# Fitting a minibinder to a Burkholderiaceae protein

How can a small helical protein cover an oily surface while also satisfying the charged groups within it? That is the problem posed by this site on a putative restriction endonuclease domain-containing protein from Burkholderiaceae, where a helix and nearby loops mix aromatic, aliphatic and acidic side chains. Every structure and binding outcome here is computed, not measured.

Target sequence: MNKQCLQQDSLLAIWRTLAVRRDLADAAFELSPAGDVLVQDEDPWHQIFKTDVFCQLATQLGPRVALRLPVVTRSFGVRVPDVVWMPDEKWPDDDAEQGTNPLAFAPDLCVEVLFGNAVCAASLDSRTHAYLCSGAEEVIVVGTDGTVEFRGREGVRRRSVFNVTLDLDTCLPPYRRAGTVPAAAAKR

Starting binder, 91 residues: SKYGKRFFERAERYFEVFYDLAEKKVKENGDKKKEKKLEKIRDEYEEIRDEFEEVEEDDDDDDDDDDEEDEMLKLALKLYQVVGMLHFLAR

Here is the predicted structure of the unmutated complex.
């Protein structure tokens, strides 16, 4: 029997019940299209890299850049892009209450940082397609090797339509690219 | 040692930028709750910085570089989290 995809209102209702649970206050979670709760352990390196990307974008695009802003996608459940930006007029009127209500649309710019985030890497194409189909103009993908890819609805772009750049050379450890060197193998 | 310190120093530069923005915004609005949060965030940064300086002073130990790198990375992560909270006040 095939799992049924839930309507956006049903996914939103499930999300709201989870968002108030104290035992999930520090958890990273998403919802599948069927409403299954997907809890993730977040790698400390992923937390550092996405926050550094957030800082870079905030200095280039202004203060309307955010972490942890959930999006009810049309096709892929409720997903939480690592970093988002959208024009000021799209933000909720009450800043004090944002963050507990997922958006019913994807922000204009969404960013996914793959280093230390194997779950996102495994579903990357579905996630980026879902953001673009839900309203995003561009999805930036920061690869495990430090590459920066700009995805639009038309395909991959050579540069950002928002004219942003990311400086990743100083952020990524060279010996940890693609997870190719286990610590146990790096002996004398 | 190398990456933990580099990320900590990057986070410090972002803290300075976002602290200035948050301070200006909070003073413009006169929001006493946010003023108190800003003061707590500054205090938290100073504690993190003091702890980082203690780890730096111990960085001269020849045989424990991996442990000190882990400590520096943990402190860098704490500071990035503080920067994220500070951005919320700057909105």
């Amino acid at each position: 029997m095939n799992k049924q995809c839930l309507q956006q209102d049903s996914l939103l209702a499930i999300w709201r019940t989870l968002a108030v649970r104290r035992d999930l206050a520090d958890a990273a979670f998403e919802l599948s299209p069927a409403g299954d709760v997907l809890v993730q352990d977040e790698d400390p390196w992923h937390q550092i890299f996405k926050t550094d990307v957030f800082c870079q974008l905030a200095t280039q695009l202004g203060p309307r850049v955010a972490l942890r802003l959930p999006v009810v996608t049309r096709s892929f459940g409720v997903r939480v892009p690592d970093v988002v930006w959208m024009p000021d007029e799209k933000w909720p009127d009450d800043d004090a209450e944002q963050g507990t209500n997922p958006l019913a649309f994807a922000p204009d710019l969404c960013v996914e940082v793959l280093f230390g985030n194997a779950v996102c890497a495994a579903s990357l194409d579905s996630r980026t397609h879902a953001y673009l189909c839900s309203g995003a103009e561009e999805v930036i993908v920061v690869g495990t090797d430090g590459t920066v890819e700009f995805r639009g609805r038309e395909g991959v772009r050579r540069r950002s339509v928002f004219n942003v750049t990311l400086d990743l050379d100083t952020c990524l450890p060279p010996y940890r690219r693609a997870g190719t060197v286990p610590a146990a193998a790096a002996k004398r | 040692s190398k990456y933990g310190k580099r990320f900590f120093e990057r986070a410090e530069r972002y803290f300075e930028v976002f602290y200035d923005l948050a301070e200006k915004k909070v003073k413009e609005n006169g929001d006493k709750k946010k003023e108190k949060k800003l003061e707590k965030i500054r205090d938290e940064y100073e504690e993190i910085r003091d702890e980082f300086e203690e780890v730096e002073e111990d960085d001269d130990d020849d045989d424990d570089d991996d442990d000190e790198e882990d400590e520096m990375l943990k402190l860098a992560l704490k500071l990035y989290q503080v920067v994220g909270m500070l951005h919320f006040l700057a909105r």

The binder meets the site mainly through helices 1 and 3. Each candidate is made from, and compared with, the best design so far, called the baseline. Residues belong to the binder unless marked as the target's.

## Helix 1 and its neighbours on helix 3

Problem: Y3 rests on target L172 and P173, while R10 forms a salt bridge with target D52 and a hydrogen bond with target T170. Is the target predicted to be bound less tightly after Y3F and R10H?

Solution: Yes, far less tightly. F3 keeps its packing, but H10 only grazes target D52, and helix 3 loses contacts too. Histidine is probably too short and too weakly charged to replace arginine.

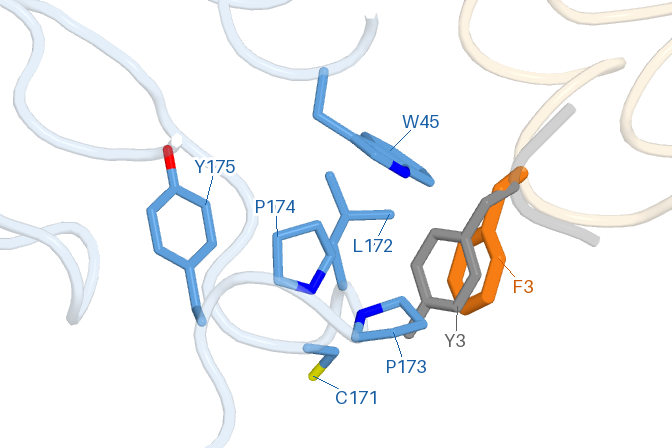
Y3F beside target L172 and P173, with the old side chain gray, the new one orange and target residues blue. The close-ups each come from a single predicted structure, whose polar contacts are dashed; the discussion ignores those that don't recur across predictions.

Problem: F7 lies against target W45, I48, F49 and C171; V17 has no stable contact. In what direction, if any, would F7Y and V17E move predicted binding?

Solution: Upward, and both mutations enter the baseline. Y7 keeps most of the ring's packing and hydrogen-bonds to the backbone of target D169, while E17 hydrogen-bonds to target T59. Either new bond could explain the gain.

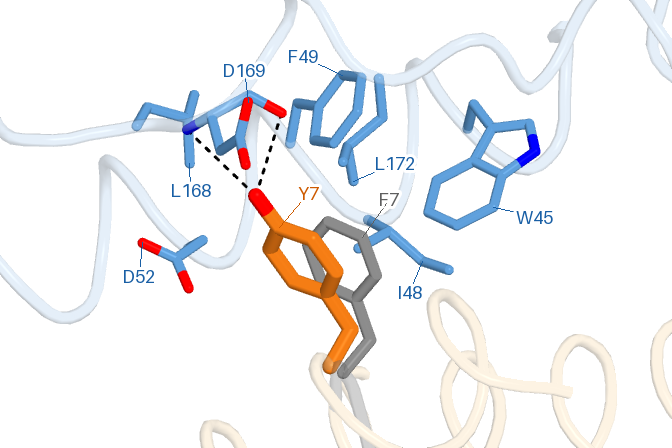
F7Y among target W45, I48, F49 and D169.

Problem: E17 bonds to target T59, and L77 touches target P44, Q47 and I48. Characterise the predicted binding outcome of E17Y and L77M.

Solution: Impaired binding. Y17 merely leans on target T59, and M77 loses target Q47. Trading a hydrogen bond for packing may cost something, as may the more flexible methionine.

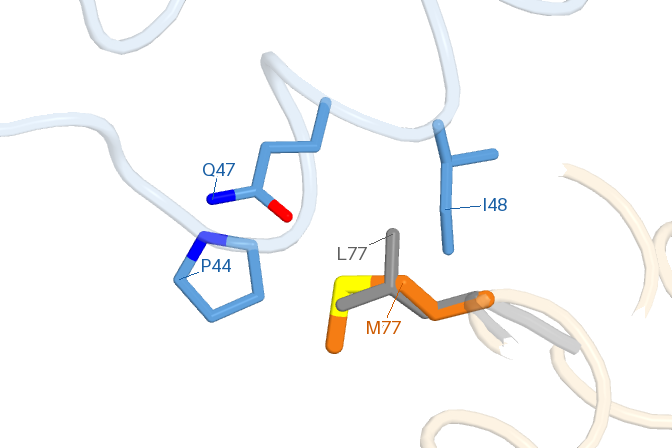
L77M beside target P44, Q47 and I48.

Problem: F18 covers target C55 and A58; E69 has no lasting contact. With F18L and E69W, is modelled binding tightened or loosened?

Solution: Greatly loosened, by the look of it. W69 reaches target P44, W45 and I48, but L18 loses its hold and E17 loses its bond. Leucine may lack the ring's reach, or tryptophan may shift the binder.

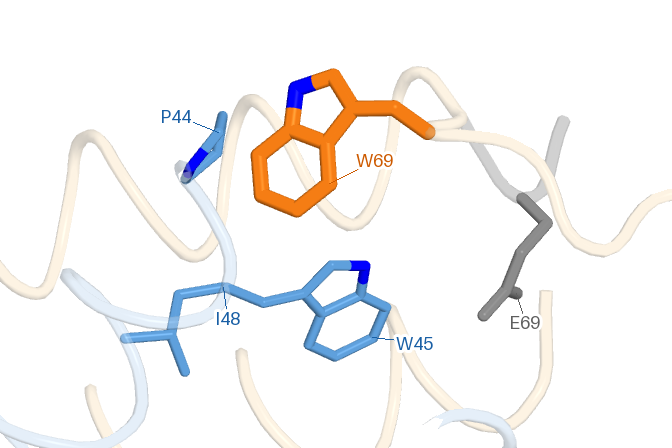
E69W near target P44, W45 and I48, with the old binder laid onto the new pose.

Problem: Y3 now contacts target W45, L172 and P173, and Y14 lies over target D52 and C55. Is the Y3F, Y14L variant expected to keep, gain or lose binding?

Solution: It is likely to lose a great deal. F3 slides to target P173 and P174, and L14 retains only target C55. The salt bridge from R6 to target D169 goes, as does E17's bond. Both mutations remove a hydroxyl and alter packing, so either may contribute.

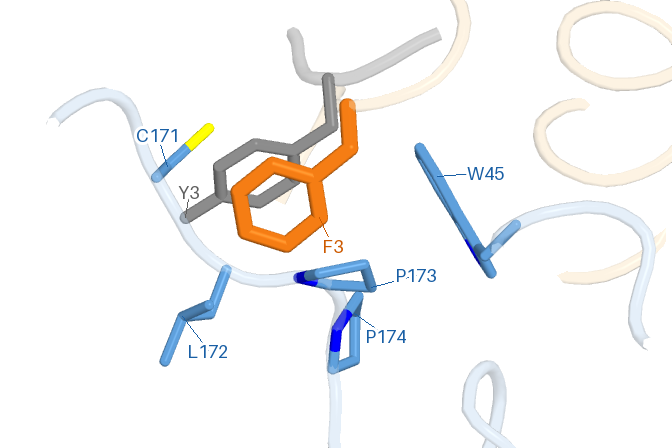
Y3F beside target W45, L172, P173 and P174.

## Around target D52 and the helix 3 face

Problem: R10 pairs with target D52 and bonds to the backbone of target D167; Q81 brushes target Q47. Do R10E and Q81D make this a better binder in the prediction?

Solution: No, a much worse one. D81 finds a salt bridge with target R68, but E10 puts negative charge beside target D52, and Y3, Y7 and E17 lose contacts. Turning attraction into repulsion is the likeliest cause.

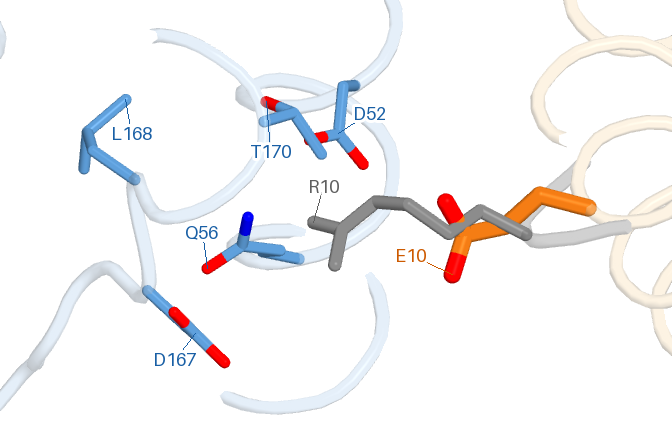
R10E near target D52 and D167.

Problem: Y80 spans target I48, T51 and D52, hydrogen-bonding to the last; A90 grazes target P63. Is the target predicted to be bound less tightly after Y80L and A90L?

Solution: Yes, much less tightly. L90 settles on target P63, but L80 keeps only target T51, and Y7 slips off target W45 and F49. Position 80 may need both reach and a polar tip, which leucine lacks.

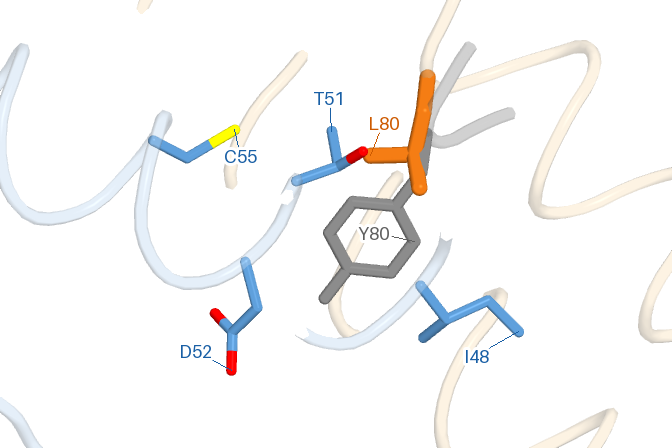
Y80L beside target I48, T51 and D52.

Problem: G4 only skims target W45, and A76 only skims target I48. In what direction, if any, would G4D and A76M move predicted binding?

Solution: Downward. Both new side chains meet target W45, and M76 also covers target I48, yet E17 loses its bond. Methionine may crowd the interface, or aspartate may sit poorly against an aromatic ring.

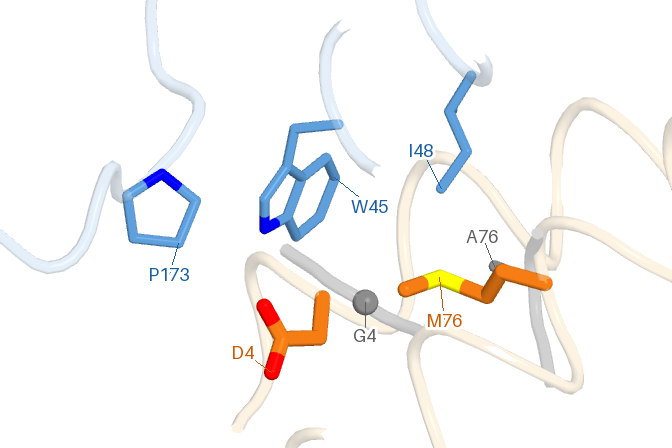
G4D and A76M near target W45 and I48.

Problem: R10 holds target D52 and the backbone of target D167, while H87 rests on target F54. Characterise the predicted binding outcome of R10H and H87K.

Solution: Severely impaired binding. The binder has no reliable modelled position, so new contacts cannot be assigned. Every candidate lacking R10 fares very badly, which points to that arginine, although H87K may contribute.

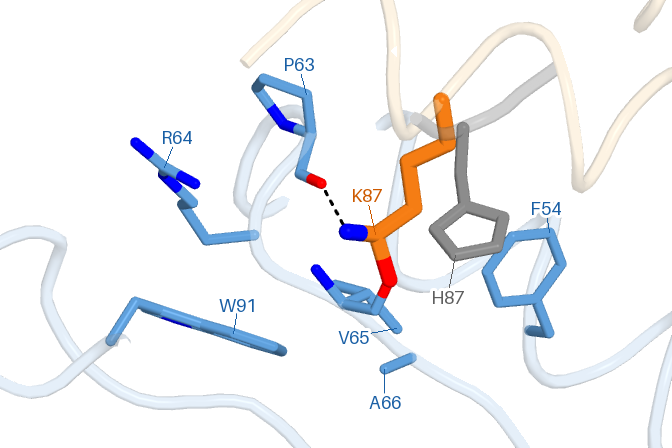
H87K near target F54, P63 and V65.

## The two ends of the interface

Problem: Y14 covers target D52 and C55. The binder's R91 touches target W91 and sits near the like-charged target R64. With Y14R and R91E, is modelled binding tightened or loosened?

Solution: Sharply loosened, it seems. R14 forms a salt bridge with target D52 and E91 with target R64, although E17's bond disappears. These attractive pairings do not explain the decline; losing the ring at position 14 might.

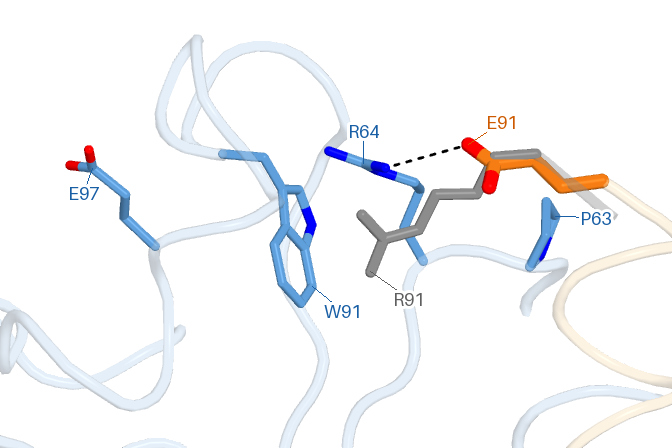
R91E near target P63, R64 and W91.

Problem: Y3 sits on target W45, L172 and P173; A76 hardly reaches target I48. Is the Y3H, A76Y variant expected to keep, gain or lose binding?

Solution: It is likely to lose binding. H3 touches only target C171. Y76 covers target W45 and I48, while Y7 loses target W45 and E17 loses its bond. The bulky Y76 may displace Y7, and histidine may cover too little of the loop.

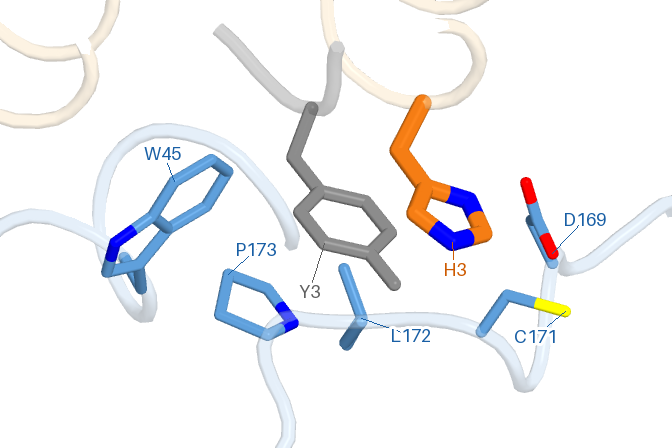
Y3H beside target W45, C171, L172 and P173.

Problem: E69 makes no stable contact, and the binder's R91 lies by target R64 and W91. Do E69N and R91Y make this a better binder in the prediction?

Solution: No, a worse one. N69 stays uninvolved, Y91 leans on target P63, and H87 gains a bond to the backbone of target V65. The contacts give no clear reason, though both mutations at position 91 give up target W91.

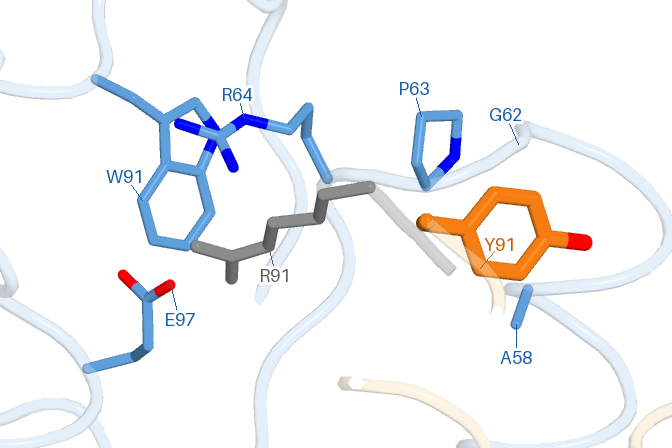
R91Y near target P63, R64 and W91.

## Along the target helix

Problem: E69 has no steady partner, while L77 meets target P44, Q47 and I48. Is the target predicted to be bound less tightly after E69H and L77I?

Solution: Yes, less tightly. H69 finds no partner either, and I77, like methionine earlier, loses target Q47. Leucine's shape may fit best, though every candidate that replaces E69 also declines.

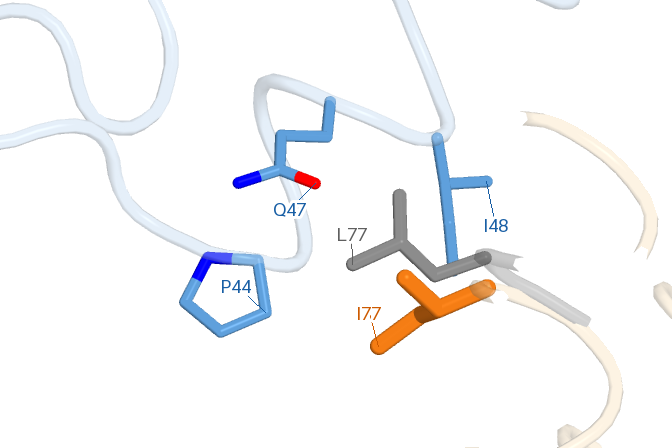
L77I beside target P44, Q47 and I48.

Problem: Y14 lies over target D52 and C55, and A76 just brushes target I48. In what direction, if any, would Y14W and A76V move predicted binding?

Solution: Upward, and both join the baseline. W14 hydrogen-bonds to target D52 and covers target C55 and Q56; V76 settles on target I48. Tryptophan offers a broad ring with a donor, which neither leucine nor arginine does, and valine may fill a gap that methionine and tyrosine overfill. Their shares cannot be separated.

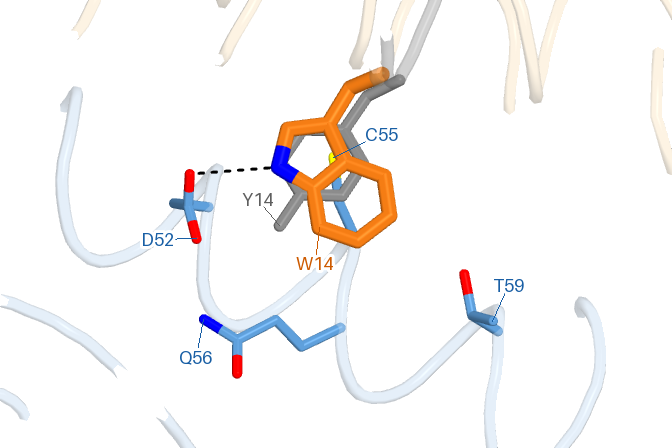
Y14W beside target D52, C55 and Q56.

Problem: Y80 spans target I48, T51 and D52, bonding to the last. H87 touches target F54 and P63 and bonds to that proline's backbone. Characterise the predicted binding outcome of Y80Q and H87W.

Solution: Essentially unchanged binding, so the baseline stands. Q80 keeps target I48 and T51 and bonds to the isoleucine's backbone. W87 spreads over target F54, A58, G62 and P63 and bonds to the backbone of target V65. Glutamine may preserve the polar role that leucine cannot, or W87 may offset a loss.

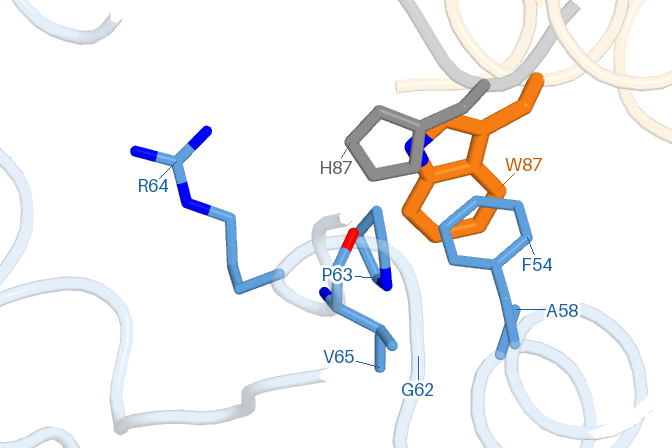
H87W among target F54, A58, P63 and V65.

## The patch around target W45

Problem: Y7 nestles among target W45, I48, F49 and L168 and bonds to the backbone of target D169; L77 touches target Q47 and I48. With Y7V and L77H, is modelled binding tightened or loosened?

Solution: Loosened, by the look of it. H77 adds a hydrogen bond to target Q47, but V7 only grazes target C171, and R6 loses its salt bridge. Emptying the aromatic site probably outweighs the new bond.

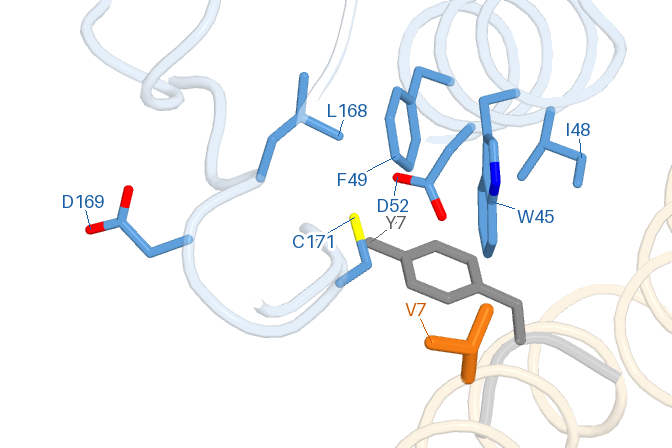
Y7V among target W45, I48, F49 and C171.

Problem: G4 skims target W45, and L73 lies on target P44 and W45. Is the G4A, L73V variant expected to keep, gain or lose binding?

Solution: It is likely to gain binding, and becomes the baseline. A4 still only skims target W45, and V73 keeps that residue alone. Y3 gains target C171, while Y7 loses target L168. The contacts explain little; alanine may steady the helix, or valine may allow closer seating.

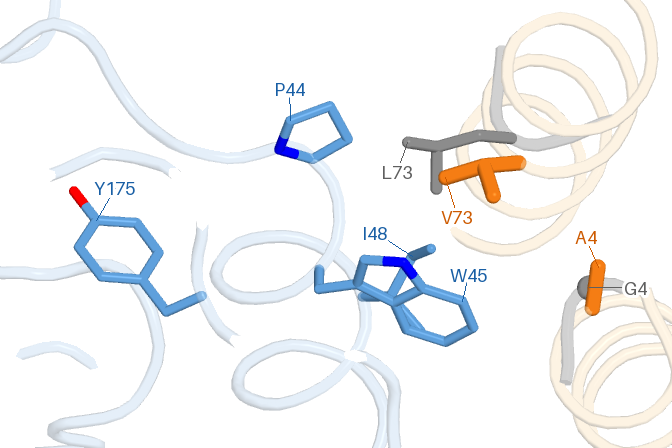
G4A and L73V near target P44 and W45.

Problem: A4 lightly touches target W45, and K78 has no lasting contact. Do A4P and K78Q make this a better binder in the prediction?

Solution: No, it is about the same, and neither is kept. P4 rests against target W45, while Q78 remains uninvolved. Proline is plausibly tolerated this near the start of a helix.

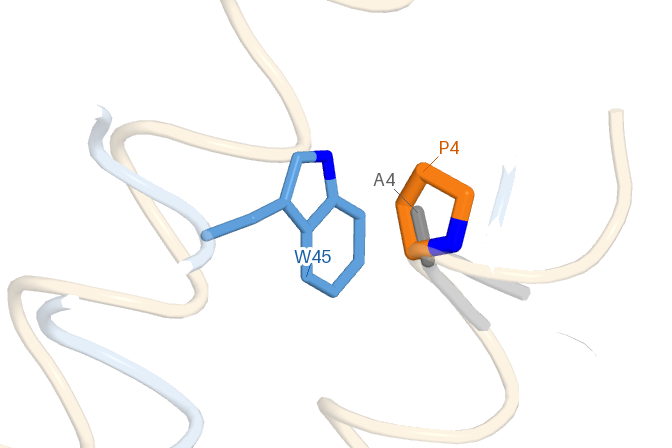
A4P beside target W45.

## What this target wants

The best design carries G4A, F7Y, Y14W, V17E, L73V and A76V. It is predicted to bind far better than the start, with a confidently modelled interface.

Final sequence: SKYAKRYFERAERWFEEFYDLAEKKVKENGDKKKEKKLEKIRDEYEEIRDEFEEVEEDDDDDDDDDDEEDEMVKLVLKLYQVVGMLHFLAR

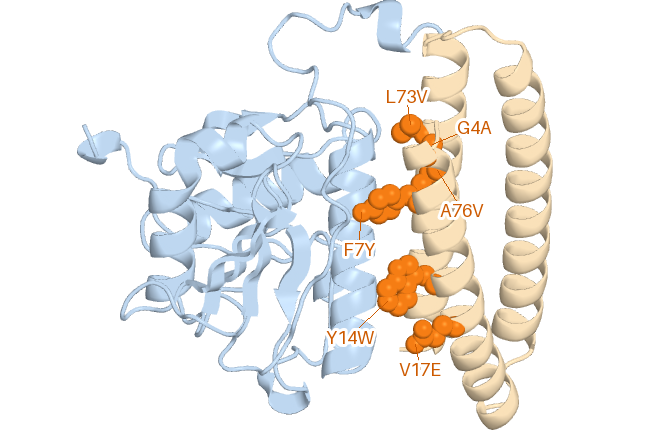
The whole final complex, with the target pale blue, the binder pale orange and side chains that differ from the start as orange spheres.

Because mutations come in pairs, single-position preferences remain inferences. On helix 1, the predictions favor aromatic rings: Y3 on the target loop around L172, Y7 against target W45, I48 and F49, and F18 over target C55 and A58. Target D52 is the polar centre, best served by a salt bridge from R10 and hydrogen bonds from W14 and Y80. R6 pairs with target D169. E17 is retained, though its hydrogen bond does not persist in the final model.

On helix 3, the predictions favor compact hydrophobic side chains at V73, V76 and L77, a side chain with reach and a polar tip at 80, and a ring at 87 against target F54 and P63. They disfavor replacing R10, shrinking the helix 1 rings, placing an acid beside target D52, and adding large side chains at 69 or 76, even when these make new contacts.